Researcher: The target is an archaeal BrnT family toxin: MVNWNNLDLEFDKHAFKHGIKDYEIEQIFKGKIYKRKIYFNKELRYQVIGEVFGKLMMVIAVPLGNDRLNVFSARMAPEYKEIYDNKAK
The starting design is an 89-residue minibinder: MVFKNLSKEEYIASFQKMSDAELVAAIDRVSDALARGELSPEGKKARKALREVFFARFPWAFEPEGKKRLEALAKEGEASEGEGSEVLQ
Where do they meet?

Modeller: The binder's second and third helices face the target's Asp22, Tyr23 and Glu26, with the target's Phe11 and Phe16 to one side. A binder loop and the fourth helix reach toward the target's Val52 and Phe53. All the structures and outcomes here are predicted rather than measured.

Researcher: What does Glu63Ile/Pro64Lys do to the binder?

Modeller: It ranks about the same. Both new loop residues only graze the target's Phe53 and Gly54, and the binder's Leu70 picks up contact with Phe53. These positions seem peripheral. The starting design remains the running best.

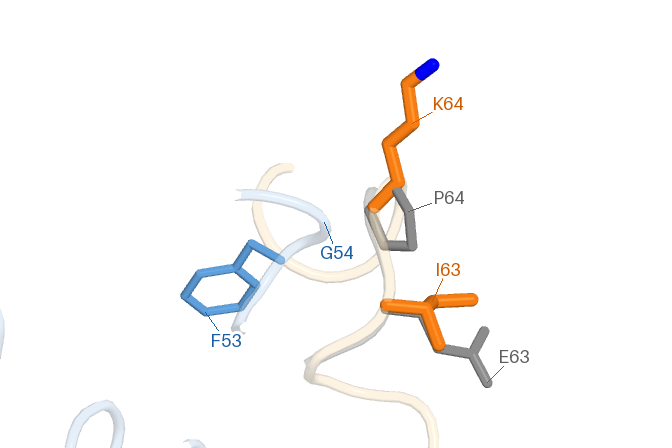
Pro64Lys and Glu63Ile beside the target's Phe53 and Gly54, with old side chains gray, new ones orange and target residues blue. Here and below, any dashes link polar atoms that lie close in one sampled model; the text follows the consensus of the predictions, so the two can differ.

Researcher: And Phe62Leu/Lys67Met?

Modeller: Predicted affinity decreases. In the binder loop, Phe62 lies against the target's Tyr23, Glu24, Gln27, Val52 and Phe53, with a backbone hydrogen bond to Phe53. The smaller leucine keeps only Gln27. Methionine, in helix 4, cannot form Lys67's salt bridge to the target's Glu24. Either loss could contribute.

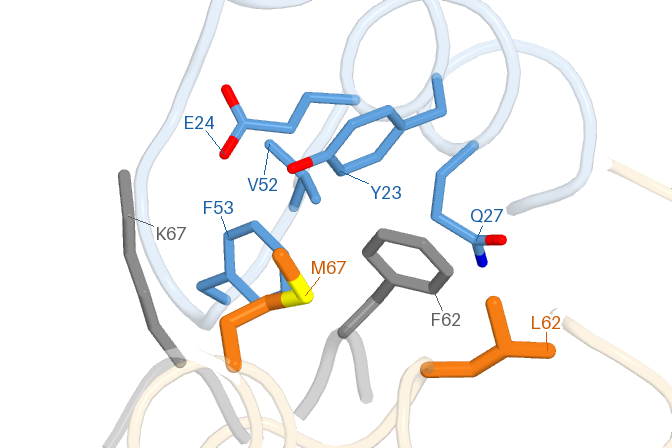
Phe62Leu and Lys67Met with the target's Tyr23, Glu24, Gln27, Val52 and Phe53.

Researcher: How does Asp32Gln/Lys48Asn/Lys67Val fare?

Modeller: It ranks worse. Removing the lysines costs salt bridges to the target's Asp8 and Glu24, though Val67 still touches the target's Phe53. Gln32 makes no lasting contact. Poorer charge pairing may be responsible, but no single substitution can be blamed.

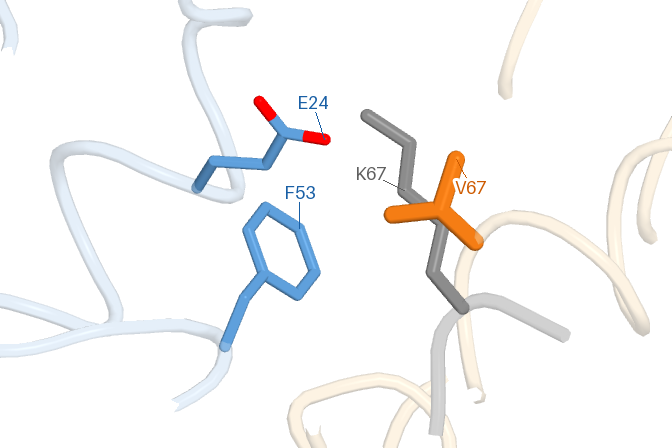
Lys67Val with the target's Glu24 and Phe53.

Researcher: What about Ile27Lys/Ala35Val/Pro64Trp?

Modeller: The ranking is essentially unchanged. In binder helix 2, Lys27 still rests against the target's Tyr23, and Val35 against its Phe16, while Trp64 finds no steady partner. Salt bridges to the target's Lys21 and Glu24 disappear, perhaps offset by new contacts from the binder's Leu34 and Arg51.

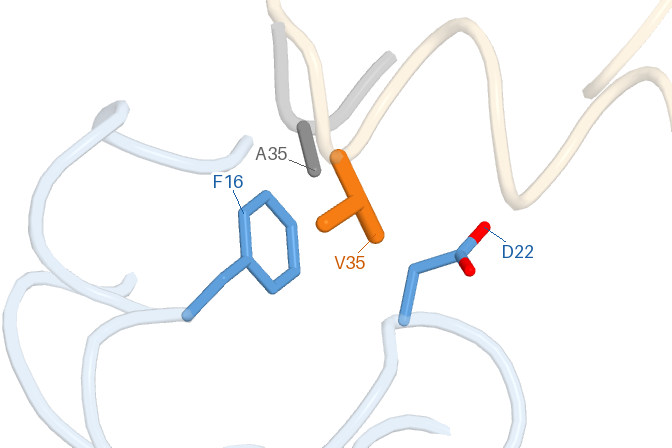
Ala35Val with the target's Phe16 and Asp22.

Researcher: And Arg47Ile/Lys67Tyr?

Modeller: Predicted affinity holds about level. Isoleucine, in helix 3, gives up Arg47's salt bridges to the target's Asp22 and Glu26, but the binder's Arg51 now pairs with Asp22, which may compensate. Tyr67 keeps contact with the target's Phe53 without the Glu24 salt bridge, so that bridge looks dispensable.

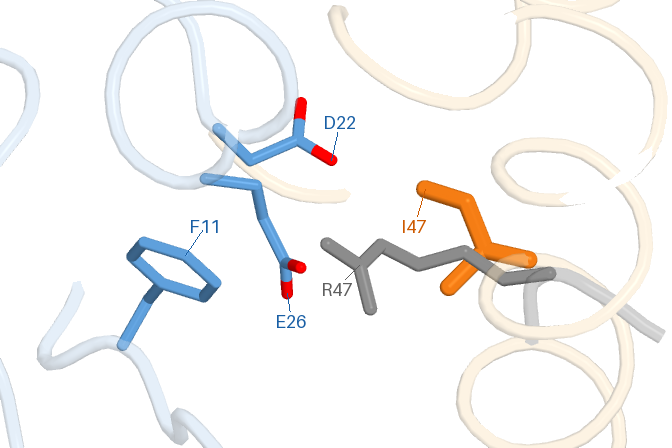
Arg47Ile with the target's Phe11, Asp22 and Glu26.

Researcher: What happens with Arg47Lys/Phe62Tyr?

Modeller: This mutant is a poorer predicted binder. Lys47 pairs with the target's Glu26 but loses Asp22. Tyr62 keeps the backbone hydrogen bond, yet no longer nestles against the target's Tyr23, Glu24 or Phe53. Since isoleucine is tolerated at 47, the added hydroxyl at 62 is the likelier problem.

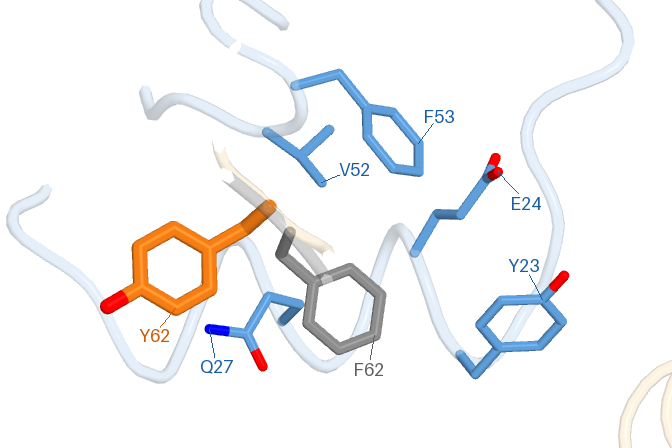
Phe62Tyr with the target's Tyr23, Glu24, Gln27, Val52 and Phe53.

Researcher: How about Ser31Asp/Ala35Val?

Modeller: It ranks far worse, and the binder has no reliable predicted placement. The binder's Ser31, in helix 2, normally hydrogen bonds to the target's Asp22, so aspartate would put two negative charges together. Val35 is tolerated in an earlier mutant, which points toward Asp31.

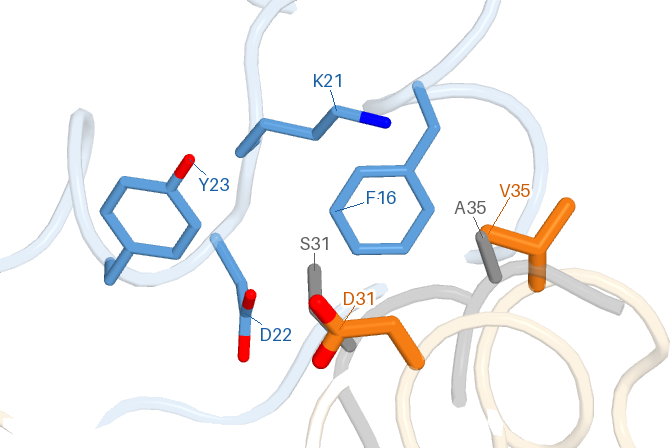
Ser31Asp and Ala35Val with the target's Phe16, Lys21, Asp22 and Tyr23.

Researcher: And Arg47Glu/Lys67Arg?

Modeller: Predicted affinity decreases sharply, with no trustworthy arrangement of the complex. Arg67 preserves its position's charge, whereas Glu47 reverses the charge facing the target's Asp22 and Glu26. Repulsion there is a reasonable inference, though the substitutions come together.

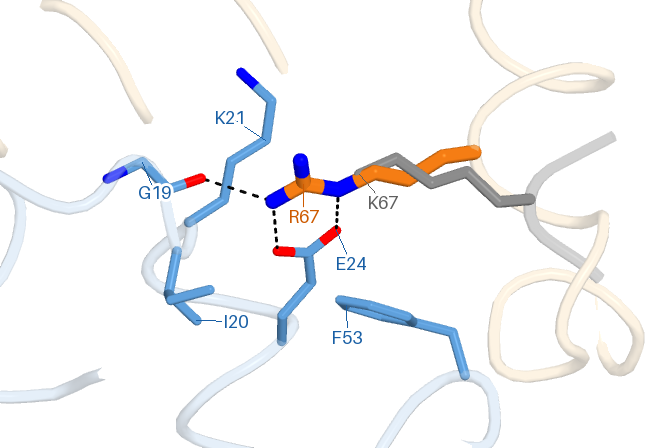
Lys67Arg with the target's Gly19, Ile20, Lys21, Glu24 and Phe53.

Researcher: What does Glu63Ser/Leu88Glu do?

Modeller: It ranks much as before. Serine, like glutamate, only brushes the target's Phe53, and position 88 in the binder's tail has no stable contact either way.

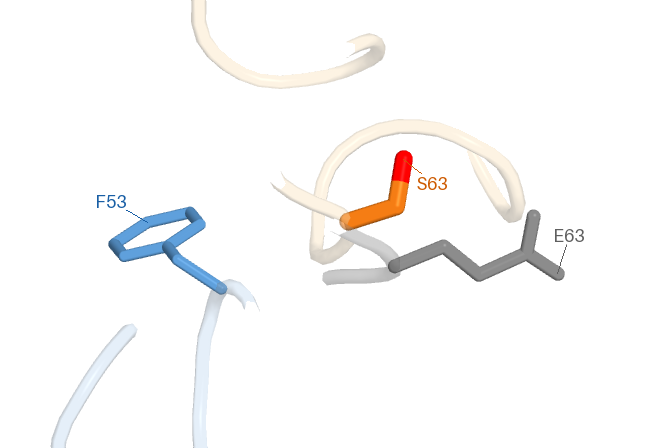
Glu63Ser with the target's Phe53.

Researcher: And Met1Asn/Asp28Glu?

Modeller: Predicted affinity hardly moves. The binder's first residue does not engage the target. In helix 2, Glu28 keeps aspartate's salt bridge to the target's Lys21 and hydrogen bond to its Tyr23, and the longer side chain also leans against both. The starting design is still the running best.

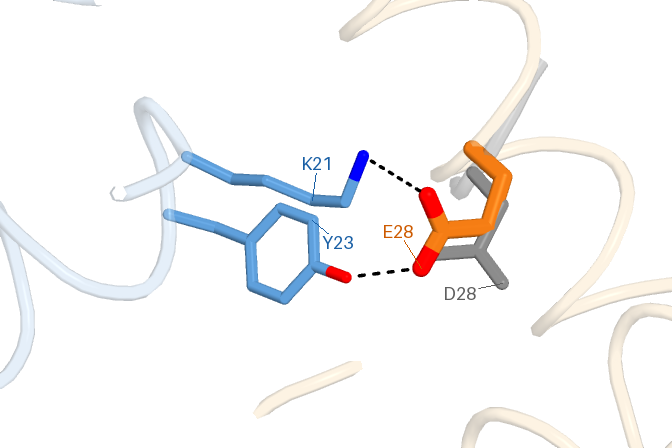
Asp28Glu with the target's Lys21 and Tyr23.

Researcher: How does Ser31His/Pro64Tyr compare?

Modeller: It ranks worse. His31 hydrogen bonds to the target's Asp22 and reaches its Phe16 and Lys21, but the binder shifts, and its Asp28 loses the target's Lys21 and Tyr23. Tyr64 lacks proline's contact with the target's Phe53. The larger ring at 31 may be crowding a spot that fits serine.

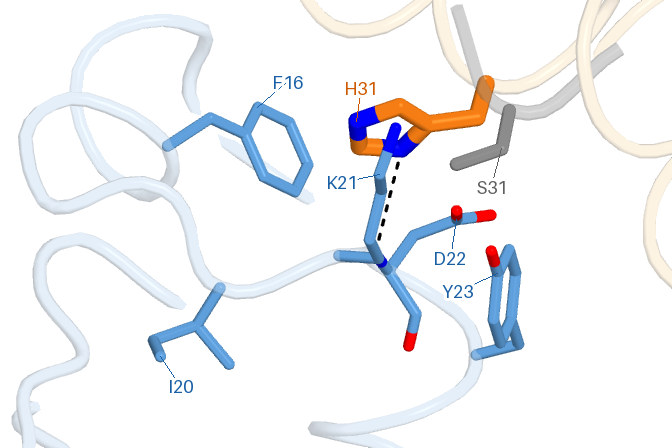
Ser31His with the target's Phe16, Ile20, Lys21, Asp22 and Tyr23.

Researcher: What about Asp28Glu/Phe62Leu?

Modeller: This is a better predicted binder, and it becomes the running best. Glu28 holds the target's Lys21 and Tyr23. This time Leu62 keeps the backbone hydrogen bond and all of phenylalanine's partners except Tyr23, which the binder's Phe55 now touches. Neither substitution helps in its earlier pairing, so the benefit appears to depend on context.

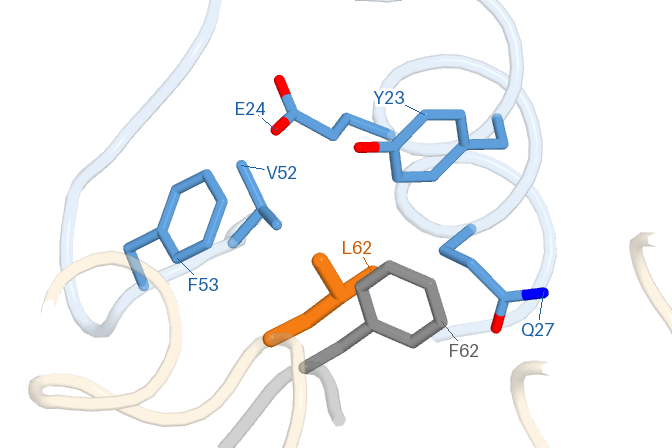
Phe62Leu with the target's Tyr23, Glu24, Gln27, Val52 and Phe53.

Researcher: On that design, what does Ile27Leu/Arg47Gln/Leu62Phe do?

Modeller: Predicted affinity increases, and all three are carried into the running best. Leu27 stays against the target's Tyr23, and the restored Phe62 regains it, though without the backbone hydrogen bond. Neutral Gln47 trades salt bridges for a hydrogen bond to the target's Asp22. The binder's Arg51 gains one to the backbone of the target's Leu9, perhaps given room by the shorter glutamine. The credit cannot be divided.

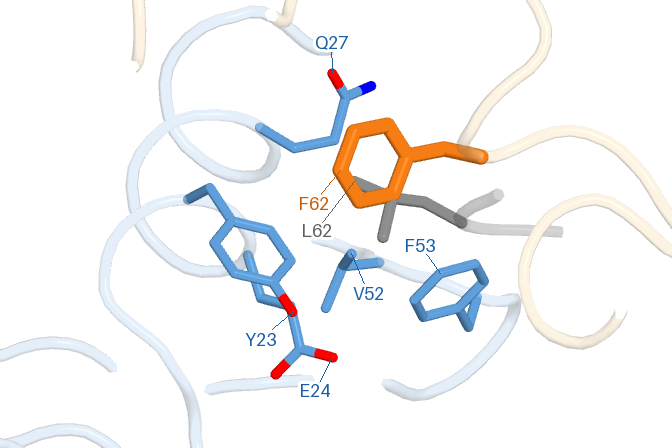
Leu62Phe with the target's Tyr23, Glu24, Gln27, Val52 and Phe53.

Researcher: And Glu28Asp/Ala61Gly?

Modeller: It ranks far worse. Asp28 keeps the hydrogen bond to the target's Tyr23 but loses the salt bridge to its Lys21, and the binder's Arg51 lets go of the target's Leu9. Gly61, like alanine, only skims the target's Phe53. Aspartate may be too short in this setting, although glycine could also loosen the binder's backbone.

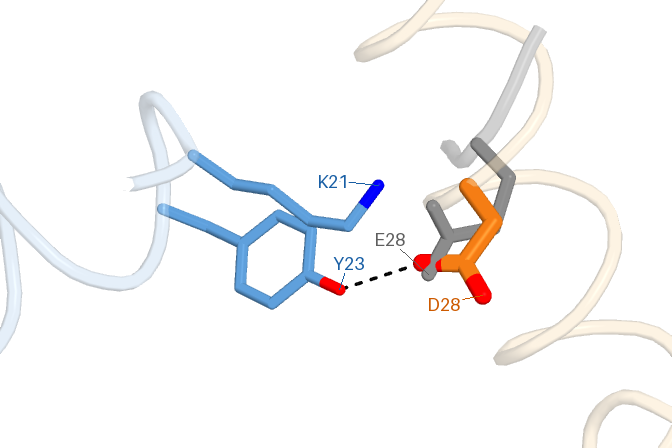
Glu28Asp with the target's Lys21 and Tyr23.

Researcher: What happens with Arg51Ser/Gly77Asp?

Modeller: Predicted affinity decreases steeply. From binder helix 3, Arg51 forms salt bridges to the target's Asp22 and Glu26, lies against its Tyr23 and bonds to its Leu9 backbone. Serine is too short and uncharged to do this, and the mutant suffers even though the binder's Lys48 takes over Leu9 and Glu26. Position 77 has no steady contact, so losing arginine is the probable cause.

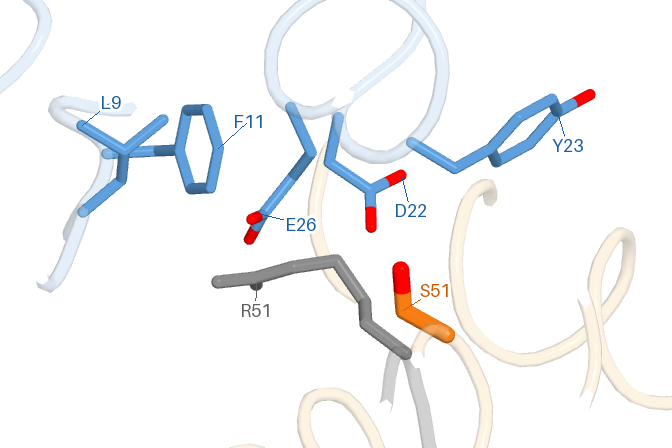
Arg51Ser with the target's Leu9, Phe11, Asp22, Tyr23 and Glu26.

Researcher: How does Leu50Val/Glu52Lys fare?

Modeller: It ranks better and becomes the running best. Neither position, both in binder helix 3, makes lasting contact with the target before or after. The binder's Phe55 regains the target's Tyr23, but the contacts do not show how the substitutions bring that about.

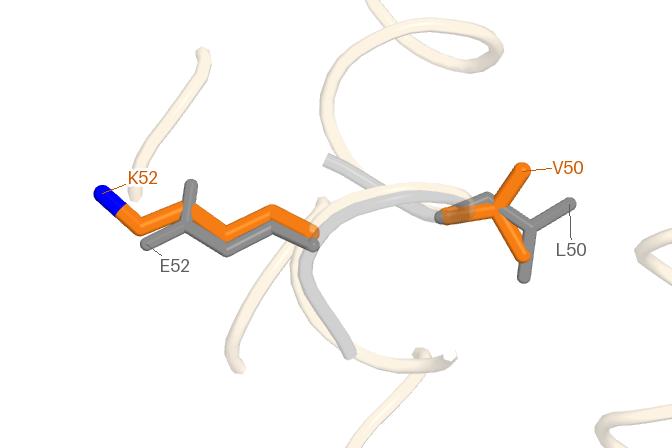
Leu50Val and Glu52Lys, with no target residue near enough to draw.

Researcher: And Glu28Asp/Phe55Leu?

Modeller: This is a far poorer predicted binder. The binder's Phe55, in helix 3, spreads across the target's Tyr23, Glu26, Gln27 and Lys30, and leucine holds none of them. Asp28 again misses the target's Lys21, and the binder's Arg51 again loses the Leu9 backbone. That repeated pattern implicates aspartate, so the ring's own share is uncertain.

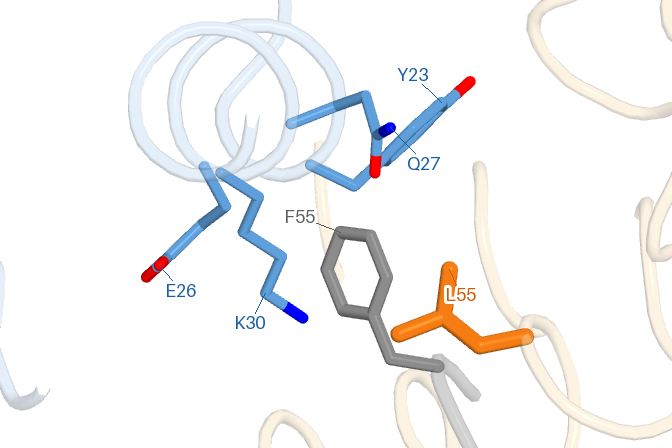
Phe55Leu with the target's Tyr23, Glu26, Gln27 and Lys30.

Researcher: Which design is best overall?

Modeller: The one carrying Ile27Leu/Asp28Glu/Arg47Gln/Leu50Val/Glu52Lys. It ranks far better than the start, and its interface is confidently predicted.
Its sequence is: MVFKNLSKEEYIASFQKMSDAELVAALERVSDALARGELSPEGKKAQKAVRKVFFARFPWAFEPEGKKRLEALAKEGEASEGEGSEVLQ

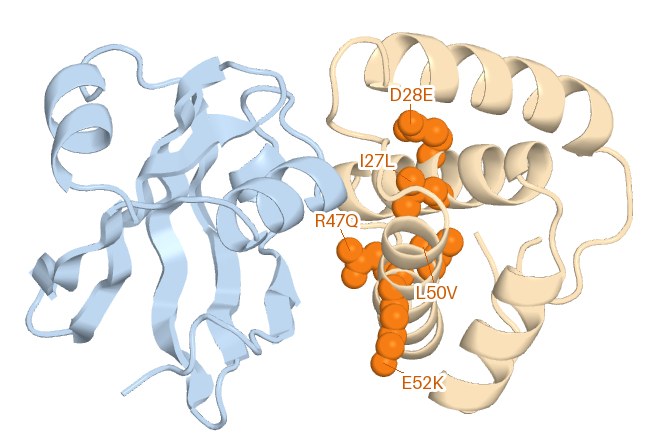
The whole final complex, with the target pale blue, the binder pale orange and side chains that differ from the start as orange spheres.

Researcher: So what does this target want from a binder?

Modeller: The predictions favor surrounding the target's Tyr23 with hydrophobic side chains, here the binder's Leu27, Phe54, Phe55 and Phe62. The ring at 62 also covers the target's Val52 and Phe53, and leucine serves there only in some settings. The binder's Leu34 and Ala35 meet the target's Phe16.

For the target's acidic Asp22 and Glu26, they favor a long, positive arginine at binder position 51, a small hydrogen-bonding serine at 31 and a neutral glutamine at 47. The binder's Glu28 reaches the target's Lys21 and Tyr23, and its Lys48 pairs with the target's Asp8. Binder positions 63 and 64 look permissive.

They argue against negative charge at binder positions 31 and 47, bulk at 31, tyrosine at 62, and shortening Glu28, Arg51 or Phe55 in the improved design. Each of those warnings is an inference from mutants with more than one substitution.